# Nanobody design against a Bifidobacterium Gp53 family protein

Target, Gp53 family protein: MRIELTVDVPPAHWVTENGPHGSHWALSRKRRALKELGYLRCLNGARGVHMAKAHVTAYVQYPSNNRADPTNAGPTAKPIIDGFTWAGLWLDDDSAHVLGPDFRREQGTTGVKGLHRIRFVVEDASAVAVGREA

Starting nanobody (VHH), numbered sequentially: QVQLVESGGGLVQAGGSLRLSCAASGYTSSLLSMGWYRQAPGKERELVAGIILFDGYAYYADSVKGRFTISRDNAKNTVYLQMNSLKPEDTAVYYCAAREGDDPYLTYWGQGTQVTVSS

The predicted pose of the binder on its target:
């Protein structure tokens, strides 16, 4: 089973690696908002779906044709994935249940100033290793 | 504890509009978000719209984007759902929900308000 969950991330919720001073309270709010948005996205696109083990690829789309490494989306993606966990997509987001996310850059821009977009491709990994037919 | 009271439901013809209200009372300072869910007979409860309380960011289910608008009144701990271009498939009991940011297990629910959209 394969599902896609796309989450728009406005500039107010985007988390950078560098944002520490005076902003860790603001960072906590961003993480909580991202978790809520991940939860809501899962309810609107994967309600009732449960995977005992999953592989996640995160395709990151930037608002400009900059040269950003998509792994820089890690701090933003992690709370969103916590939201998927909270919605019941898997039991826990540890390595026994979730492989990845593998980060890749989406082609093109989001077309909206300051807006990032992450397309999460979630693939069921629990049944794939059981096939002995070959 | 948080209590939620919905109002504004009713009967309307297709293409019409309604505005739902949800007033929150009790210990509301810990709330992260509020939103609207709906449940039609024989169907599961589904998300309609949500709003992040500290910055007003709104999220919409794909089925209502462009027709519904969620908003809030900071002074009254109240959220609104403006529903335009209503369709018969929007007929449901609409529930207000509120969620705490530090405890993902705590969702507070209203008792619901009926919205009926006739052909």
């Amino acid at each position: 089973m394969r599902i896609e969950l796309t989450v728009d991330v406005p500039p107010a919720h985007w988390v950078t690696e560098n944002g520490p001073h005076g902003s860790h309270w603001a960072l906590s709010r961003k993480r909580r908002a991202l978790k809520e948005l991940g939860y809501l996205r899962c309810l609107n696109g994967a309600r009732g779906v449960h995977m005992a083990k999953a592989h996640v690829t995160a395709y990151v789309q930037y608002p400009s044709n900059n040269r950003a490494d998509p792994t820089n989306a890690g701090p933003t993606a992690k709370p969103i994935i916590d939201g998927f966990t909270w919605a019941g997509l898997w039991l826990d987001d540890d390595s026994a249940h979730v492989l990845g996310p593998d980060f890749r850059r989406e082609q093109g821009t989001t077309g909206v100033k300051g807006l990032h977009r992450i397309r999460f491709v979630v693939e069921d990994a629990s049944a794939v290793a059981v096939g002995r037919e070959a | 504890q948080v209590q939620l009271v919905e109002s504004g439901g009713g009967l309307v013809q297709a293409g019409g509009s309604l505005r739902l209200s949800c007033a929150a009372s009790g210990y509301t300072s810990s709330l992260l978000s509020m939103g609207w869910y709906r449940q039609a007979p024989g169907k599961e409860r589904e998300l309609v719209a949500g709003i992040i309380l500290f910055d007003g960011y709104a999220y919409y289910a794909d089925s209502v984007k462009g027709r519904f608008t969620i908003s809030r009144d900071n002074a009254k701990n109240t959220v609104y759902l403006q529903m335009n271009s209503l369709k018969p498939e929007d007929t449901a009991v609409y529930y207000c929900a509120a969620r705490e940011g530090d405890d993902p297990y705590l969702t507070y629910w209203g008792q619901g308000t009926q919205v009926t959209v006739s052909s």

All structures were computer models, and the binding effects were predicted by scoring them, with nothing measured.

## Side chains of CDR2 and CDR3

In step 1, p.Phe54Ala, predicted affinity fell sharply. The CDR2 phenylalanine had rested against target Arg29 and Ala33, whereas the alanine variant could not be docked reliably. A methyl group probably left too little nonpolar surface to cover this patch.

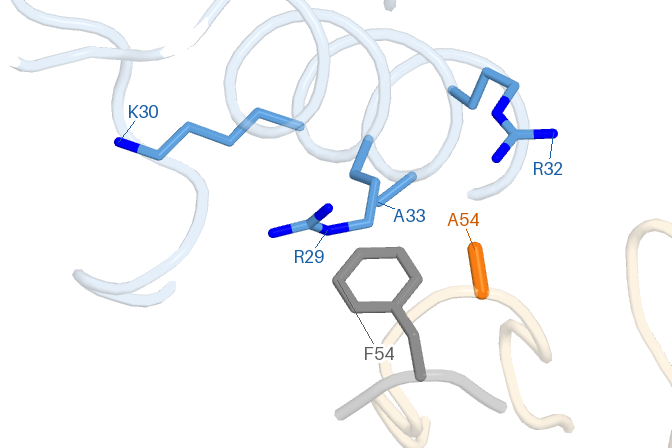
p.Phe54Ala beside target Arg29, Lys30, Arg32 and Ala33, with the old side chain gray, the new one orange and target residues blue. Each close-up shows one of several predicted models, with close polar atoms joined by dashes; the description keeps to bonds found in a majority of the models.

Step 2, p.Arg99Phe, came out far behind in the prediction. In CDR3, Arg99 had formed a salt bridge with target Glu36 and packed against Glu36, Tyr39 and Trp86. Phenylalanine offered bulk but no charge, and no dependable binding mode emerged.

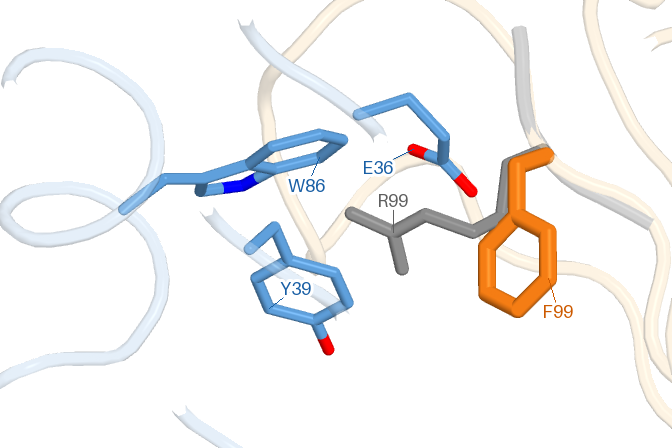
p.Arg99Phe, laid onto the parent pose, near target Glu36, Tyr39 and Trp86.

With p.Tyr59Pro in step 3, predicted affinity decreased greatly. The CDR2 tyrosine had touched target Leu37, Leu40 and Arg41 and hydrogen-bonded to Asn44. Proline kept only the Leu40 contact, and its constrained backbone may also have disturbed the strand.

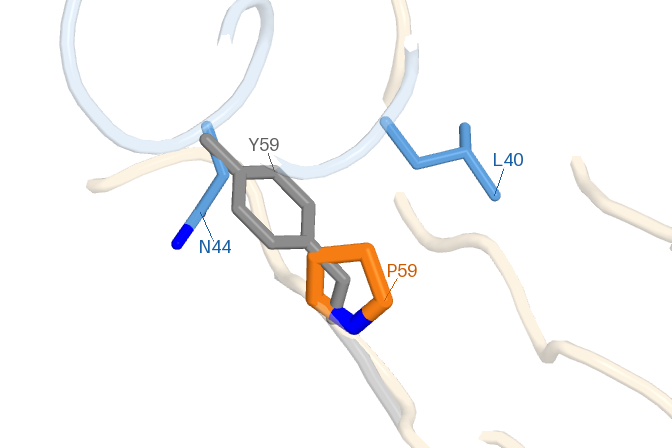
p.Tyr59Pro near target Leu40 and Asn44, with the old binder laid onto the new pose.

Step 4, p.Arg99Met, was much inferior by the score, and its placement on the target was uncertain. Methionine resembles arginine's flexible stem but cannot form the salt bridge to target Glu36, suggesting that packing alone was insufficient.

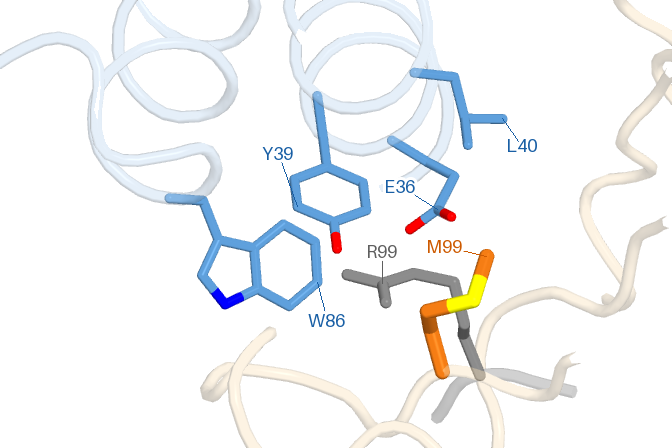
p.Arg99Met with target Glu36, Tyr39, Leu40 and Trp86.

## CDR1 and CDR3 beside target Arg32 and Glu36

Step 5, p.Leu32Arg, was expected to be a far weaker binder. The CDR1 leucine had lain against target Arg32 and Glu36. No trustworthy complex was obtained with the replacement, perhaps because its positive charge repelled the target's own arginine.

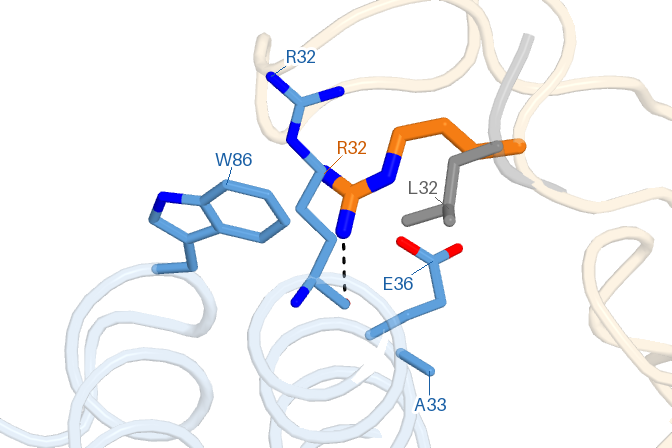
p.Leu32Arg among target Arg32, Ala33, Glu36 and Trp86.

Predicted affinity also dropped steeply in step 6, p.Arg99His, which yielded no convincing pose. Histidine is shorter than arginine and mostly neutral at physiological pH, so it was probably a poor partner for target Glu36.

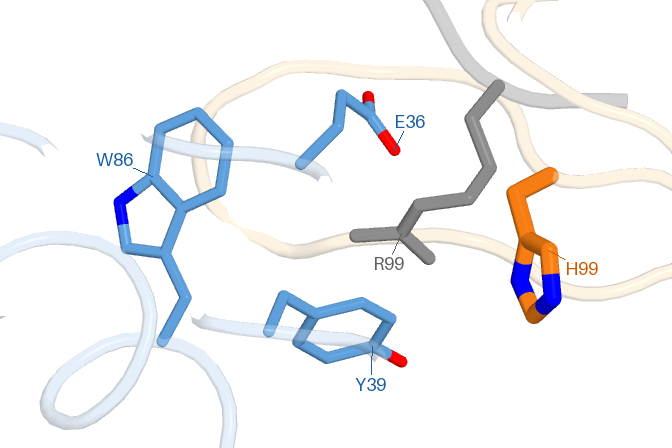
p.Arg99His near target Glu36, Tyr39 and Trp86.

In step 7, p.Ser33Thr came out behind in the prediction. Ser33 of CDR1 had both touched and hydrogen-bonded to target Glu36. Threonine stayed in contact but lost the bond, possibly because its extra methyl group turned the hydroxyl away.

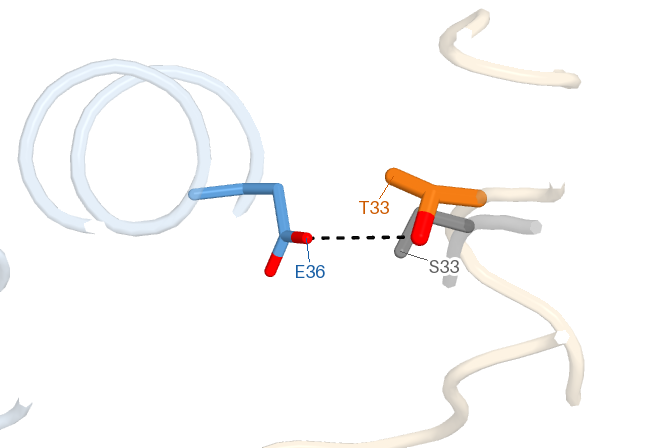
p.Ser33Thr next to target Glu36.

Predicted affinity rose in step 8 with p.Gly101Val. The CDR3 glycine had only grazed target Arg32, while valine packed against it, plausibly using the nonpolar part of the arginine side chain. Elsewhere, binder Tyr59 gained packing on target Asn44 and lost it on Leu37. This variant became the parent sequence.

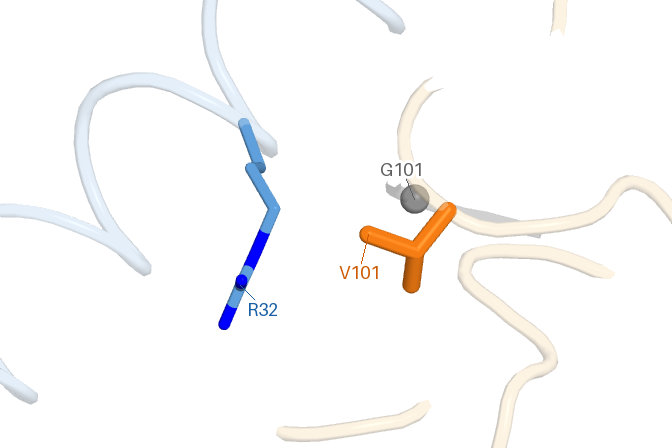
p.Gly101Val next to target Arg32.

## The CDR2 loop and CDR3 position 99

Step 9, p.Tyr57Arg, was far inferior to the new parent sequence by the score. The CDR2 ring had covered target Pro10, His13 and Leu37, and the arginine variant had no reliable docking. This largely nonpolar patch probably suited a flat ring better than a flexible, charged chain.

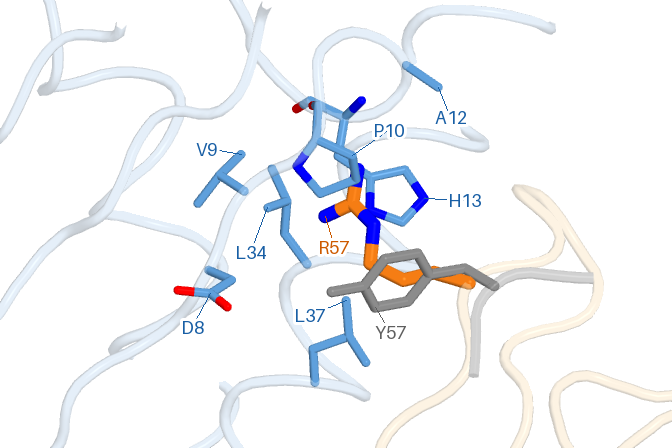
p.Tyr57Arg, laid onto the parent pose, near target Asp8, Val9, Pro10, Ala12, His13, Leu34 and Leu37.

For p.Arg99Tyr, in step 10, predicted affinity fell a long way. In this parent sequence, Arg99 had packed on target Glu36 and Tyr39, with a salt bridge to the former and a hydrogen bond to the latter. Tyrosine gave no credible pose despite its hydroxyl. As with phenylalanine, methionine and histidine, the missing positive charge was the likely cause.

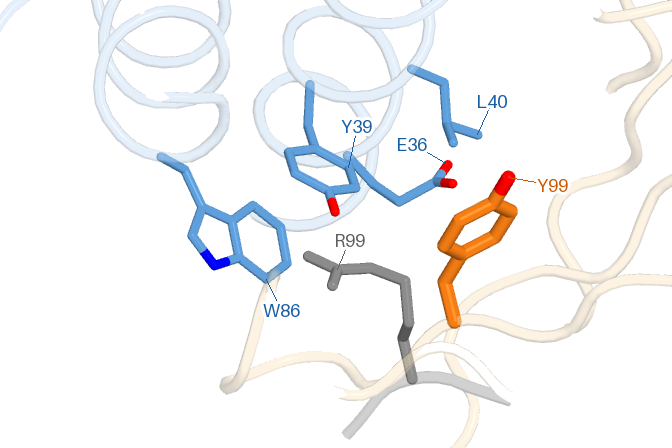
p.Arg99Tyr with target Glu36, Tyr39, Leu40 and Trp86.

Step 11, p.Phe54Trp, left predicted affinity about level, and the parent sequence was kept. Tryptophan retained the contact with target Arg29 but not with Ala33, while framework Leu47 of the binder gained one with target Leu43. The site seemed to tolerate a larger ring without rewarding it.

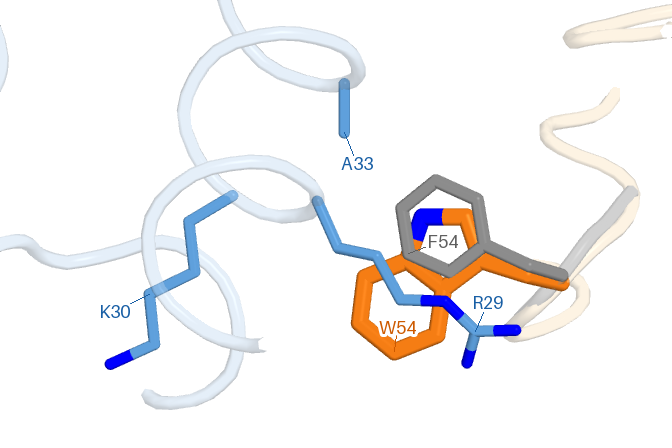
p.Phe54Trp beside target Arg29, Lys30 and Ala33.

In step 12, p.Asp55Ser came out ahead in the prediction. Serine preserved the aspartate's hydrogen bond to target His13 and also packed against it. The smaller, neutral side chain may have let CDR2 settle closer, since binder Ile52 and Phe54 also reached His13. Binder Leu32 gained contact with target Ala33, although binder Ser33 lost its packing on Glu36, and the framework lost Tyr37's contact with target Leu43 and Arg45's backbone hydrogen bond to target Arg47. The replacement joined p.Gly101Val in the parent sequence.

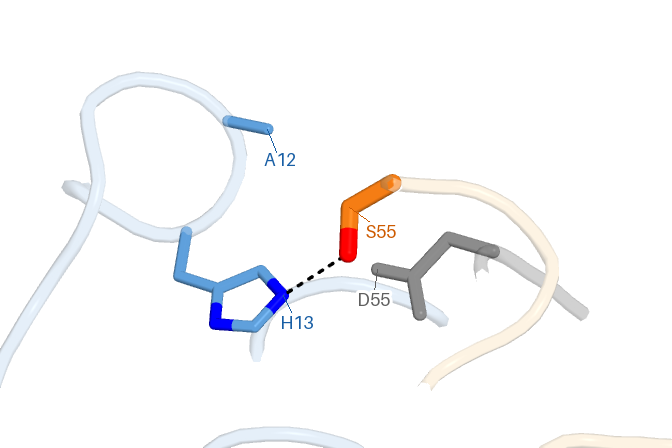
p.Asp55Ser near target Ala12 and His13.

Step 13, p.Phe54Gln, brought a large decrease in predicted affinity. Phenylalanine had by then spanned target His13, Arg29, Lys30 and Ala33, but glutamine touched only Arg29. Among other shifts, binder Tyr59 traded packing on target Leu37 for a hydrogen bond to Arg41, and binder Asp62 lost its salt bridge to Arg41. Taken with the alanine and tryptophan results, this suggested a need for a broad aromatic surface.

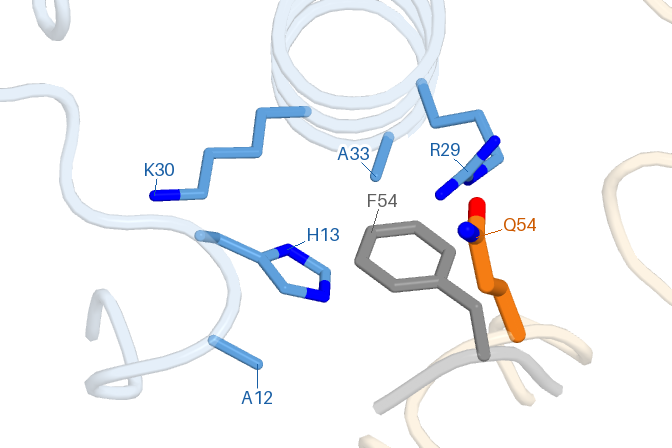
p.Phe54Gln with target Ala12, His13, Arg29, Lys30 and Ala33.

## The surface around target Arg32

Step 14, p.Leu32Asp, was expected to be a stronger binder. Leucine had packed against target Arg32, Ala33 and Glu36; aspartate touched only Arg32 but formed a salt bridge with it. Charge pairing was the likely benefit, consistent with the poor prediction for arginine at this position. Binder Ser33 and Ile52 gained packing on target Glu36, and binder Leu47 on Leu43. Binder Tyr57 lost contact with target Asp8, Asp62 its salt bridge to target Arg41, and Val101 its backbone hydrogen bond to target Arg32. The replacement was carried into the parent sequence.

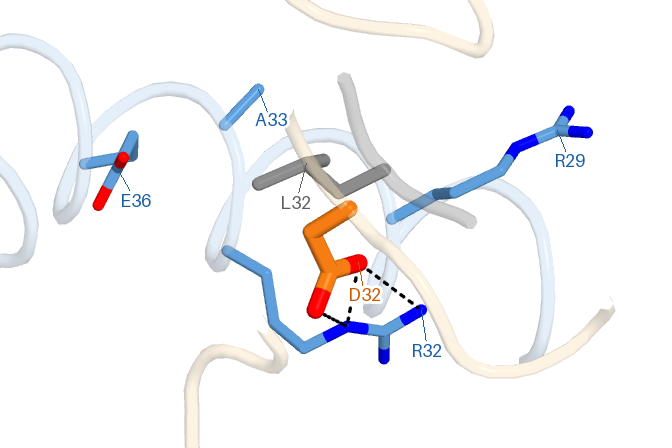
p.Leu32Asp among target Arg29, Arg32, Ala33 and Glu36.

With p.Val101Tyr in step 15, predicted affinity decreased. Valine had nestled against target Arg32, Lys35 and Glu36, whereas tyrosine met only Arg32. Binder Pro104 gained contact with target Trp86, but the packing of binder Ser33 and Ile52 on Glu36, and of Leu47 on Leu43, disappeared. The ring may have been too large for the space valine filled.

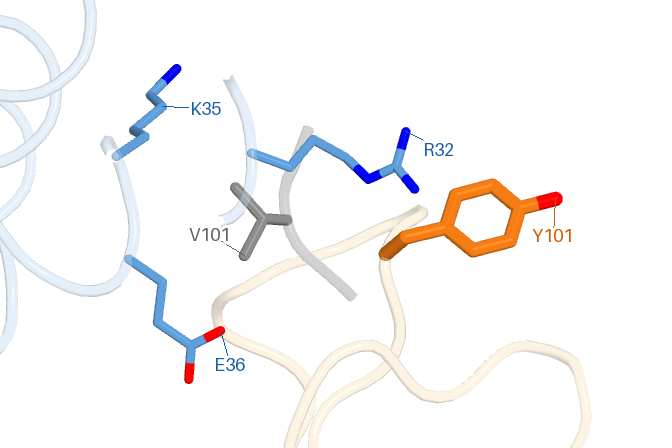
p.Val101Tyr beside target Arg32, Lys35 and Glu36.

## The interface as a whole

The best design was p.Leu32Asp + p.Asp55Ser + p.Gly101Val. It came out far ahead of the starting nanobody in the prediction, with a confidently modelled interface.

Final sequence: QVQLVESGGGLVQAGGSLRLSCAASGYTSSLDSMGWYRQAPGKERELVAGIILFSGYAYYADSVKGRFTISRDNAKNTVYLQMNSLKPEDTAVYYCAAREVDDPYLTYWGQGTQVTVSS

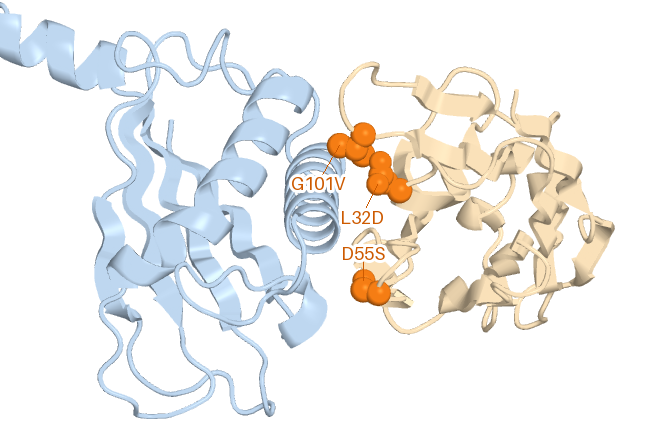
The whole final complex, with the target pale blue, the binder pale orange and side chains that differ from the start as orange spheres.

The predictions favored complementary charges on the target's helical face: binder Arg99 opposite target Glu36, and binder Asp32 opposite target Arg32. Small hydroxyl side chains suited binder positions 33 and 55, where serines hydrogen-bonded to target Glu36 and His13, respectively. A compact, nonpolar valine suited binder position 101, against target Arg32, Lys35 and Glu36.

They also favored aromatic rings across CDR2: phenylalanine or tryptophan at 54 over target Arg29, tyrosine at 57 over target Pro10, His13 and Leu37, and tyrosine at 59 reaching target Leu40 and Asn44. The binder choices they disfavored were uncharged residues at 99, arginine at 32 or 57, small or polar residues at 54, proline at 59, and the added bulk of threonine at 33 or tyrosine at 101.